# Mutating a minibinder against DivIVA

The target is the cell division protein DivIVA from Bacillales, possibly a single domain of it.

Target sequence: MEKKYFTVEEANNLLPELKRELAALKRLKIQFSEHYDQIEQHKKTLLYRHKTKVDEDIIFKKEARMEFMEMEAQTFILNLKALGVEIKNVDAGLIDFPARINDQEVLLCWKEGEEEVSFYHSHKGGFSTREPIQKLMKESDEG

The starting design, a 93-residue minibinder: MIDRFEKVLNEADDFPYLDPVSAPIVRELKEIVREIKAEPDDSQKIKKLENLLARLEELKEEADEKYANETLRKLIERMIRFLKRLIKHLKSQ

Co-folded model of the target and the binder:
């Protein structure tokens, strides 16, 4: 089913795994950029000499390394989506957790760097309109 | 090079929350890659790589028809493109 609803406790329990996957994606982005630069530098040196079969094999292997980095990134994205979270911004580390609290469908909102899930917003809102979870819980006092 | 394929698939398979459509696909591919890695004969290794490519093409067609996970579909497409280049490269040696 496409809809998983999280309690605050369930969302907080996922943070260690979520942090690991986001950190892996960020490291991979840096490694990819560095490797790309190295390949481009190498290709520029070949402008001044004849390319051999050894050169072709070296370039193939370096380009293959980049393809595997992209496959790894797809795997980390697959893993994040399998958690049932909504990835709003990988670079900023913005993650939403679908939730139902007091019969309201909301998104629990977490930003990388925050120690726990403490905020929510409506489906129409976002990070800039998020509010403390306690605001929802006060409405449960009617009974 | 094959060990890197295995690494990619292990990262997906070791993830305990993989959805029920994607999980068996990843496990199947992982087993195929293990068999290719274990093959000592280069000619047979190329044949097994060709079989993997054919299997990935079948899986891609199934994903298009059955609304499979879009992220898994993109991974399969990347594997297909890379395998075509790899097989061509190995045959040119």
């Amino acid at each position: 089913m496409e809809k998983k609803y999280f309690t605050v406790e369930e969302a907080n329990n996922l943070l260690p795994e979520l942090k690991r996957e986001l950190a892996a994606l960020k490291r991979l982005k840096i490694q990819f950029s560095e490797h790309y630069d190295q390949i481009e530098q190498h290709k520029k040196t070949l402008l001044y000499r004849h390319k051999t079969k050894v050169d072709e094999d070296i370039i193939f292997k370096k380009e293959a390394r980049m393809e595997f980095m992209e496959m790894e990134a797809q795997t980390f994205i697959l893993n994040l989506k399998a958690l049932g979270v909504e990835i709003k911004n990988v670079d900023a580390g913005l993650i939403d957790f679908p939730a139902r609290i007091n019969d309201q469908e909301v998104l629990l909102c977490w930003k990388e760097g925050e120690e726990e899930v403490s905020f929510y917003h409506s489906h129409k809102g976002g990070f800039s309109t998020r509010e403390p979870i306690q605001k929802l819980m006060k409405e449960s006092d009617e009974g | 090079m094959i060990d890197r394929f295995e690494k990619v698939l292990n990262e997906a398979d070791d993830f305990p929350y993989l959805d029920p459509v994607s999980a068996p696909i990843v496990r199947e591919l992982k087993e195929i890659v293990r068999e290719i890695k274990a093959e000592p004969d280069d000619s047979q290794k190329i044949k097994k790589l060709e079989n993997l490519l054919a299997r990935l093409e079948e899986l891609k067609e199934e994903a298009d028809e059955k609304y499979a996970n879009e992220t898994l579909r993109k991974l399969i497409e990347r594997m297909i493109r890379f395998l075509k280049r790899l097989i061509k490269h190995l045959k040119s040696q």

The site is largely helical. The target's hydrophobic F60, F68, M71, L78 and L83 run along it, interspersed with charged residues such as D57, R65, E70, E72 and K81. All structures and outcomes here are computed predictions, not experimental measurements. Each candidate is made from and compared with the running best, initially the starting design.

## F15W

The binder's loop residue F15 touches target N79, A82 and L83. What does a larger ring do here?

Prediction: The candidate comes out behind. W15 keeps N79 and reaches target L78 but leaves A82 and L83, suggesting that tryptophan fits this patch less well.

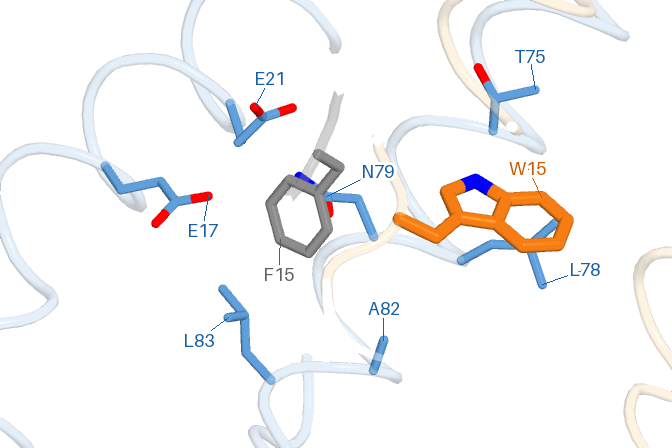
F15W near target L78, N79, A82 and L83, with the old side chain gray, the new one orange and target residues blue. In every panel, a dashed line is a polar contact in that particular model; the text counts only contacts that most of the models share.

## R4W and D19K

Binder R4, in helix 1, lies against target F68 and the like-charged R65, while loop residue D19 has no stable target contact. How do tryptophan and lysine fare?

Prediction: A large predicted loss. W4 removes the like-charge pairing and adds target A64, and K19 stays unengaged. Binder M1, F5 and F15 lose hydrophobic contacts, so the bulky ring may disturb the fit, though neither mutation is isolated.

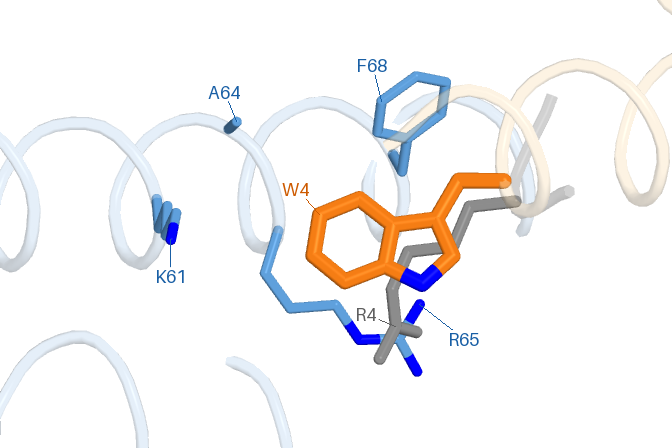
R4W beside target K61, A64, R65 and F68.

## R4L and L86I

Binder R4 meets target R65 and F68, and L86, in helix 4, rests on target F60. What if they become leucine and isoleucine?

Prediction: The pair is computed to be strongly unfavorable. L4 retains only F68, I86 merely grazes F60, and binder M1, R85 and H89 lose some packing. Either mutation could be loosening the interface.

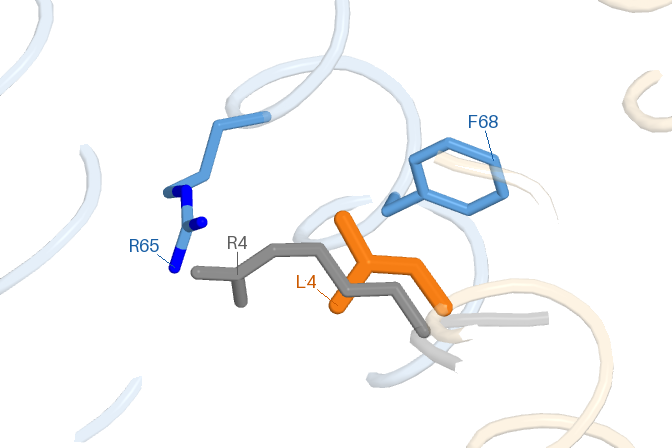
R4L with target R65 and F68.

## Y17F

The binder's loop residue Y17 sits against target A82 and L83. Does removing its hydroxyl matter?

Prediction: Removal brings a predicted loss. F17 holds L83, but both it and binder F15 lose A82. The hydroxyl may help position the loop, although it shows no hydrogen bond to the target.

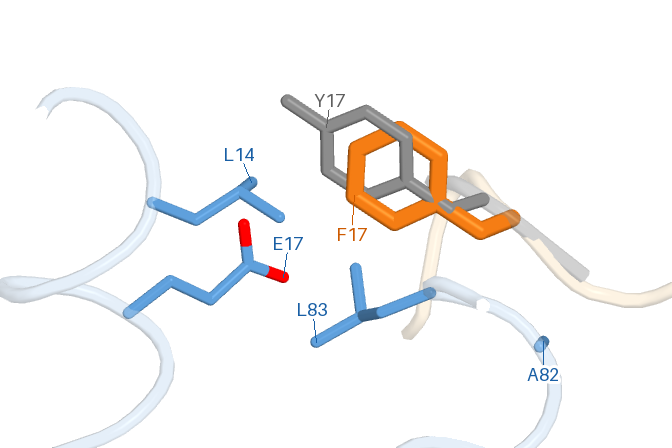
Y17F among target L14, E17, A82 and L83.

## K7R and L18F

Binder K7, in helix 1, forms a salt bridge with target E72, and loop residue L18 touches target L78. What happens when both grow?

Prediction: The candidate falls behind in the prediction. R7 preserves the bridge, but F18 has no lasting contact. Binder T71 leaves target I77, and binder R85 trades target F60 and E63 for E67. Lost packing may contribute, but the mutations' effects are not separated.

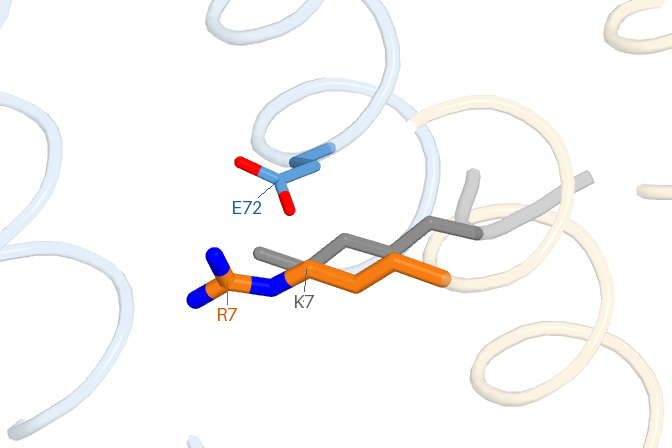
K7R next to target E72.

## L18F and L86Y

Binder L18 contacts target L78, and binder L86 contacts target F60. How do aromatic rings compare with these leucines?

Prediction: Essentially no change, so the running best stays. Y86 keeps F60, while F18 again disengages. The binder's E70 gains target L78 and a salt bridge to K81, perhaps offsetting packing lost elsewhere.

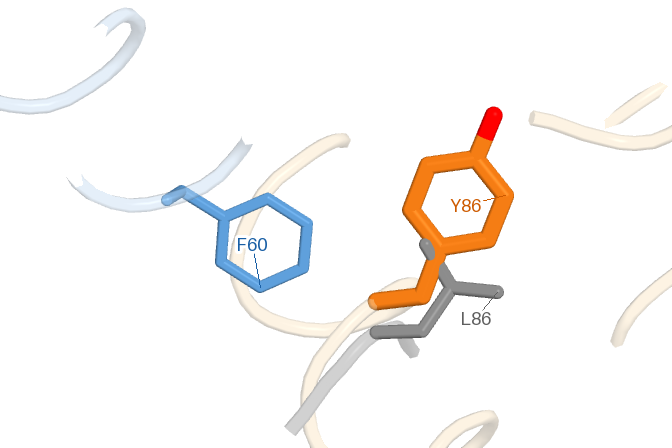
L86Y beside target F60.

## K74Q

Binder K74, in helix 4, only brushes target Q74. What follows from removing its charge?

Prediction: The candidate is about level and is not kept. The new glutamine is just as peripheral, which suggests that this charge contributes little.

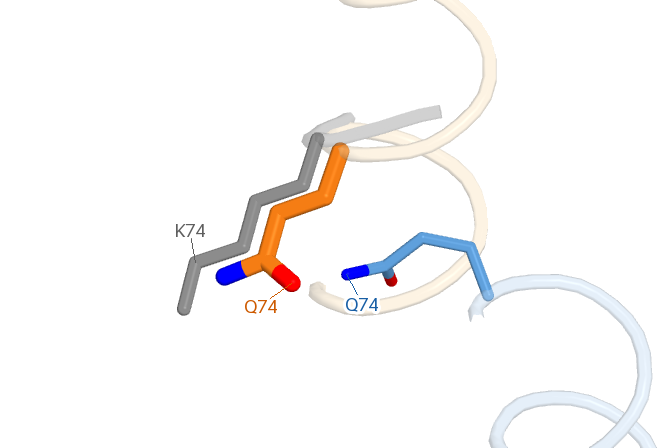
The binder's K74Q with the target's Q74.

## R78Y

Binder R78, in helix 4, lies along target E70 and M71 and forms a salt bridge with E70. How does tyrosine do in its place?

Prediction: It comes out far behind. Y78 loses the bridge and meets target E67, F68 and M71, while binder F5, F15 and L18 shed hydrophobic contacts. These distant changes suggest that the rigid ring shifts how the binder sits.

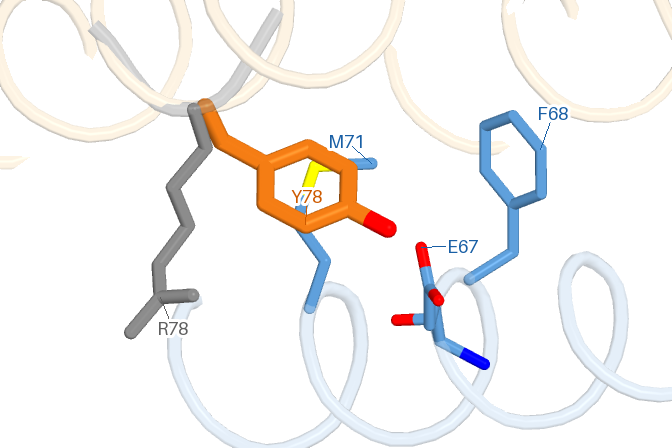
R78Y near target E67, F68 and M71, with the old binder laid onto the new pose.

## L86F

Binder L86 leans on target F60. What does phenylalanine do here on its own?

Prediction: It is computed to be roughly neutral and is not adopted. F86 still touches F60, and binder F5 loses target M71. As with tyrosine, there seems to be room for a ring but little reward.

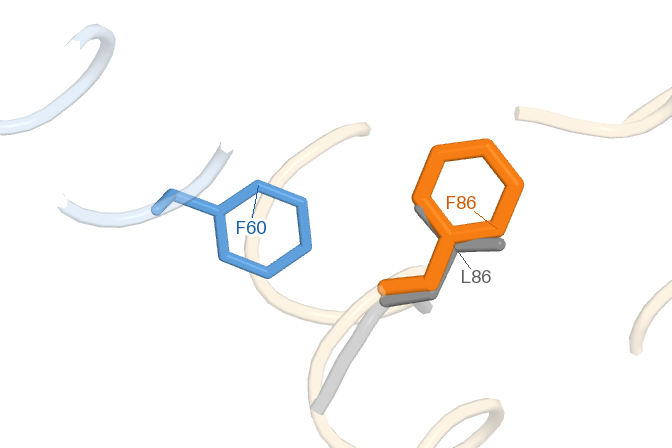
L86F alongside target F60.

## F5Q and R78F

Binder F5, in helix 1, covers target F68 and M71, and R78 engages target E70 and M71. What if the first turns polar and the second aromatic?

Prediction: The predicted loss is large. The binder cannot be placed reliably, so no new contacts can be read. Removing hydrophobic cover at position 5 and putting a ring at 78 are both plausible causes.

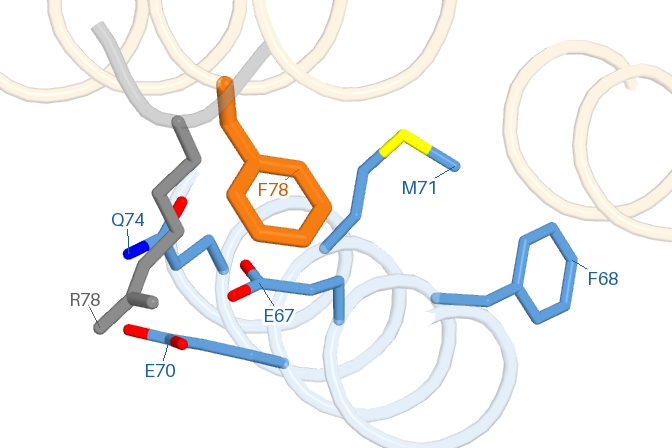
R78F among target E67, F68, E70, M71 and Q74.

## R4Y and F15S

Binder R4 touches target R65 and F68, while F15 spans target N79, A82 and L83. What comes of tyrosine at the first and serine at the second?

Prediction: Together they are computed to be unfavorable. Y4 keeps arginine's partners, but S15 reaches only N79. Serine's small, polar side chain is a likely cause, though R4Y may share responsibility.

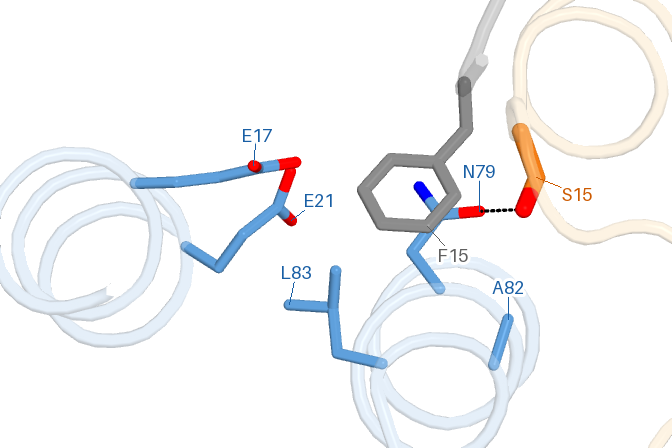
F15S near target N79, A82 and L83.

## F82E

Binder F82, in helix 4, nestles among target F60, A64, E67, F68 and M71. How does glutamate fare there?

Prediction: It falls far behind, with no dependable bound arrangement. Glutamate probably strips out central packing and puts a negative charge in a hydrophobic patch beside the target's acidic E67.

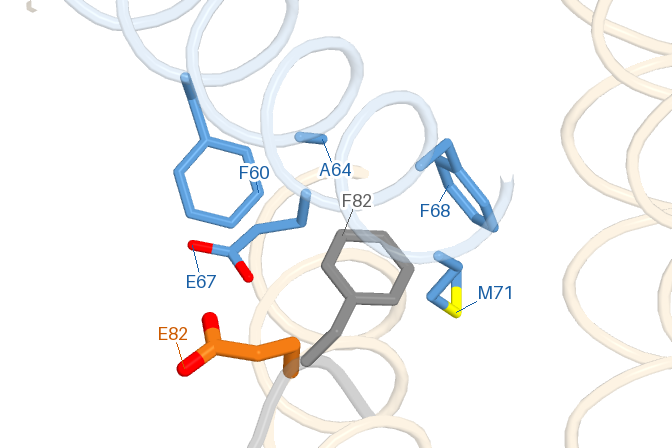
F82E amid target F60, A64, E67, F68 and M71.

## H89F

Binder H89, in helix 4, touches target D57 and F60 and hydrogen-bonds to D57. What changes with a nonpolar ring?

Prediction: The result is a predicted loss. F89 keeps both neighbors but cannot form the hydrogen bond, which likely explains the difference.

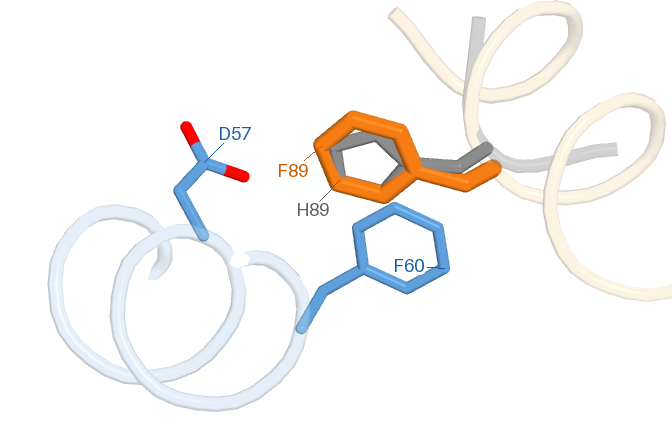
H89F with target D57 and F60.

## T71W and H89V

At opposite ends of binder helix 4, T71 meets target I77 and L78, and H89 engages target D57 and F60. What do tryptophan and valine bring?

Prediction: They are computed to be strongly unfavorable, and the binder's placement becomes uncertain. Valine cannot replace histidine's hydrogen bond, and tryptophan may crowd the target helix, but no contacts are available to confirm either explanation.

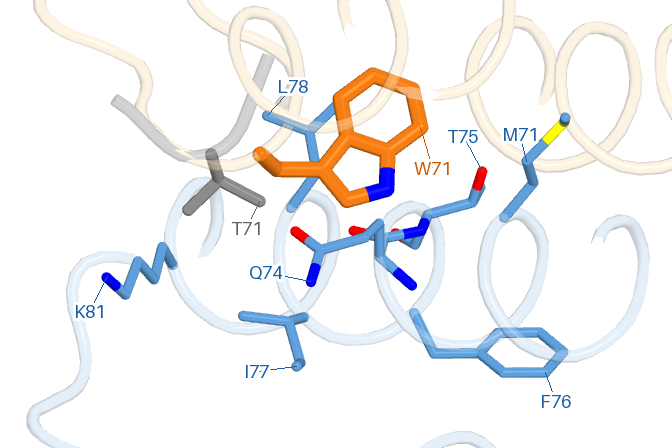
T71W near target Q74, I77, L78 and K81, with the variant laid onto the earlier design's pose.

## N69M and R78M

The binder's loop residue N69 skims target L78, while R78 touches target M71 and pairs with target E70. What if both become methionine?

Prediction: A predicted gain makes this the running best, and both mutations carry forward. M78 lies along target E70, M71 and Q74, while M69 has no stable contact. Binder R85 adds a salt bridge to target E67, though binder F5 and M79 lose M71. The E70 bridge thus appears dispensable, and a flexible chain may fit position 78 better than a ring. Neither mutation can be credited alone.

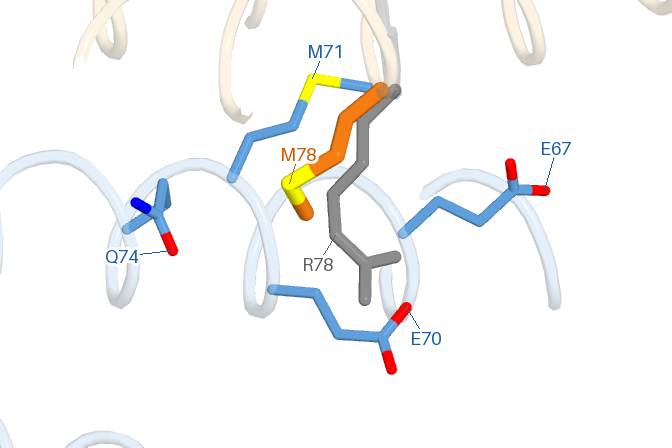
R78M beside target E67, E70, M71 and Q74.

## T71E

In the running best, binder T71 touches target L78. What does a negative charge do here?

Prediction: The candidate comes out ahead and becomes the running best. E71 keeps L78, forms a salt bridge with target K81 and makes a backbone hydrogen bond with target Q74. Binder M69 now settles against L78 and K81, and binder E11 gains a backbone hydrogen bond with target N79. Charge pairing probably anchors this end of helix 4.

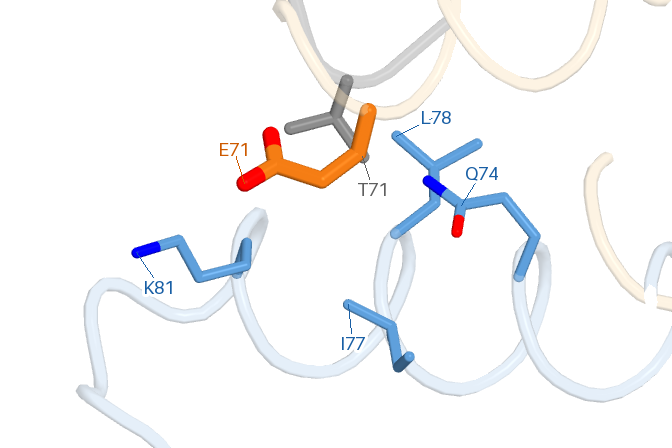
T71E among target Q74, I77, L78 and K81.

## N69M, R78M and T71E together

The overall best carries these three mutations and comes out far ahead of the start in the prediction, with a confidently modelled interface.

Final sequence: MIDRFEKVLNEADDFPYLDPVSAPIVRELKEIVREIKAEPDDSQKIKKLENLLARLEELKEEADEKYAMEELRKLIEMMIRFLKRLIKHLKSQ

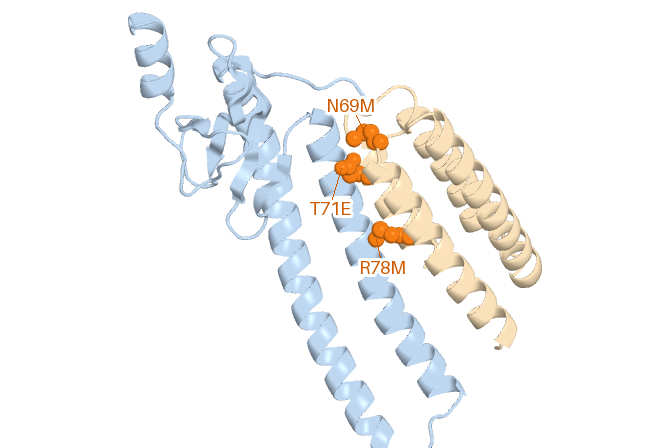
The whole final complex, with the target pale blue, the binder pale orange and the side chains of N69M, R78M and T71E as orange spheres.

## What this target wants from a binder

The predictions favor a hydrophobic center, with binder F82, L75 and V8 gathered around target M71, and F5 against target F68. Position 78 seems to suit a flexible chain such as methionine. In the binder's loops, F15 and Y17 are preferred near target L83, with L18 and M69 on target L78. Position 86 tolerates leucine or an aromatic ring against target F60.

Around that center, the predictions favor matched polar partners: binder E71 with target K81, and binder H89 with target D57. The best design also pairs binder K7 with target E72, and binder R85 with target E63 and E67.

They argue against glutamate at binder position 82, rings at 78, resizing F15, removing the Y17 hydroxyl and making H89 nonpolar. Every candidate replacing R4 also falls behind, though always with a second mutation, so its closeness to target R65 is not reason enough to change it.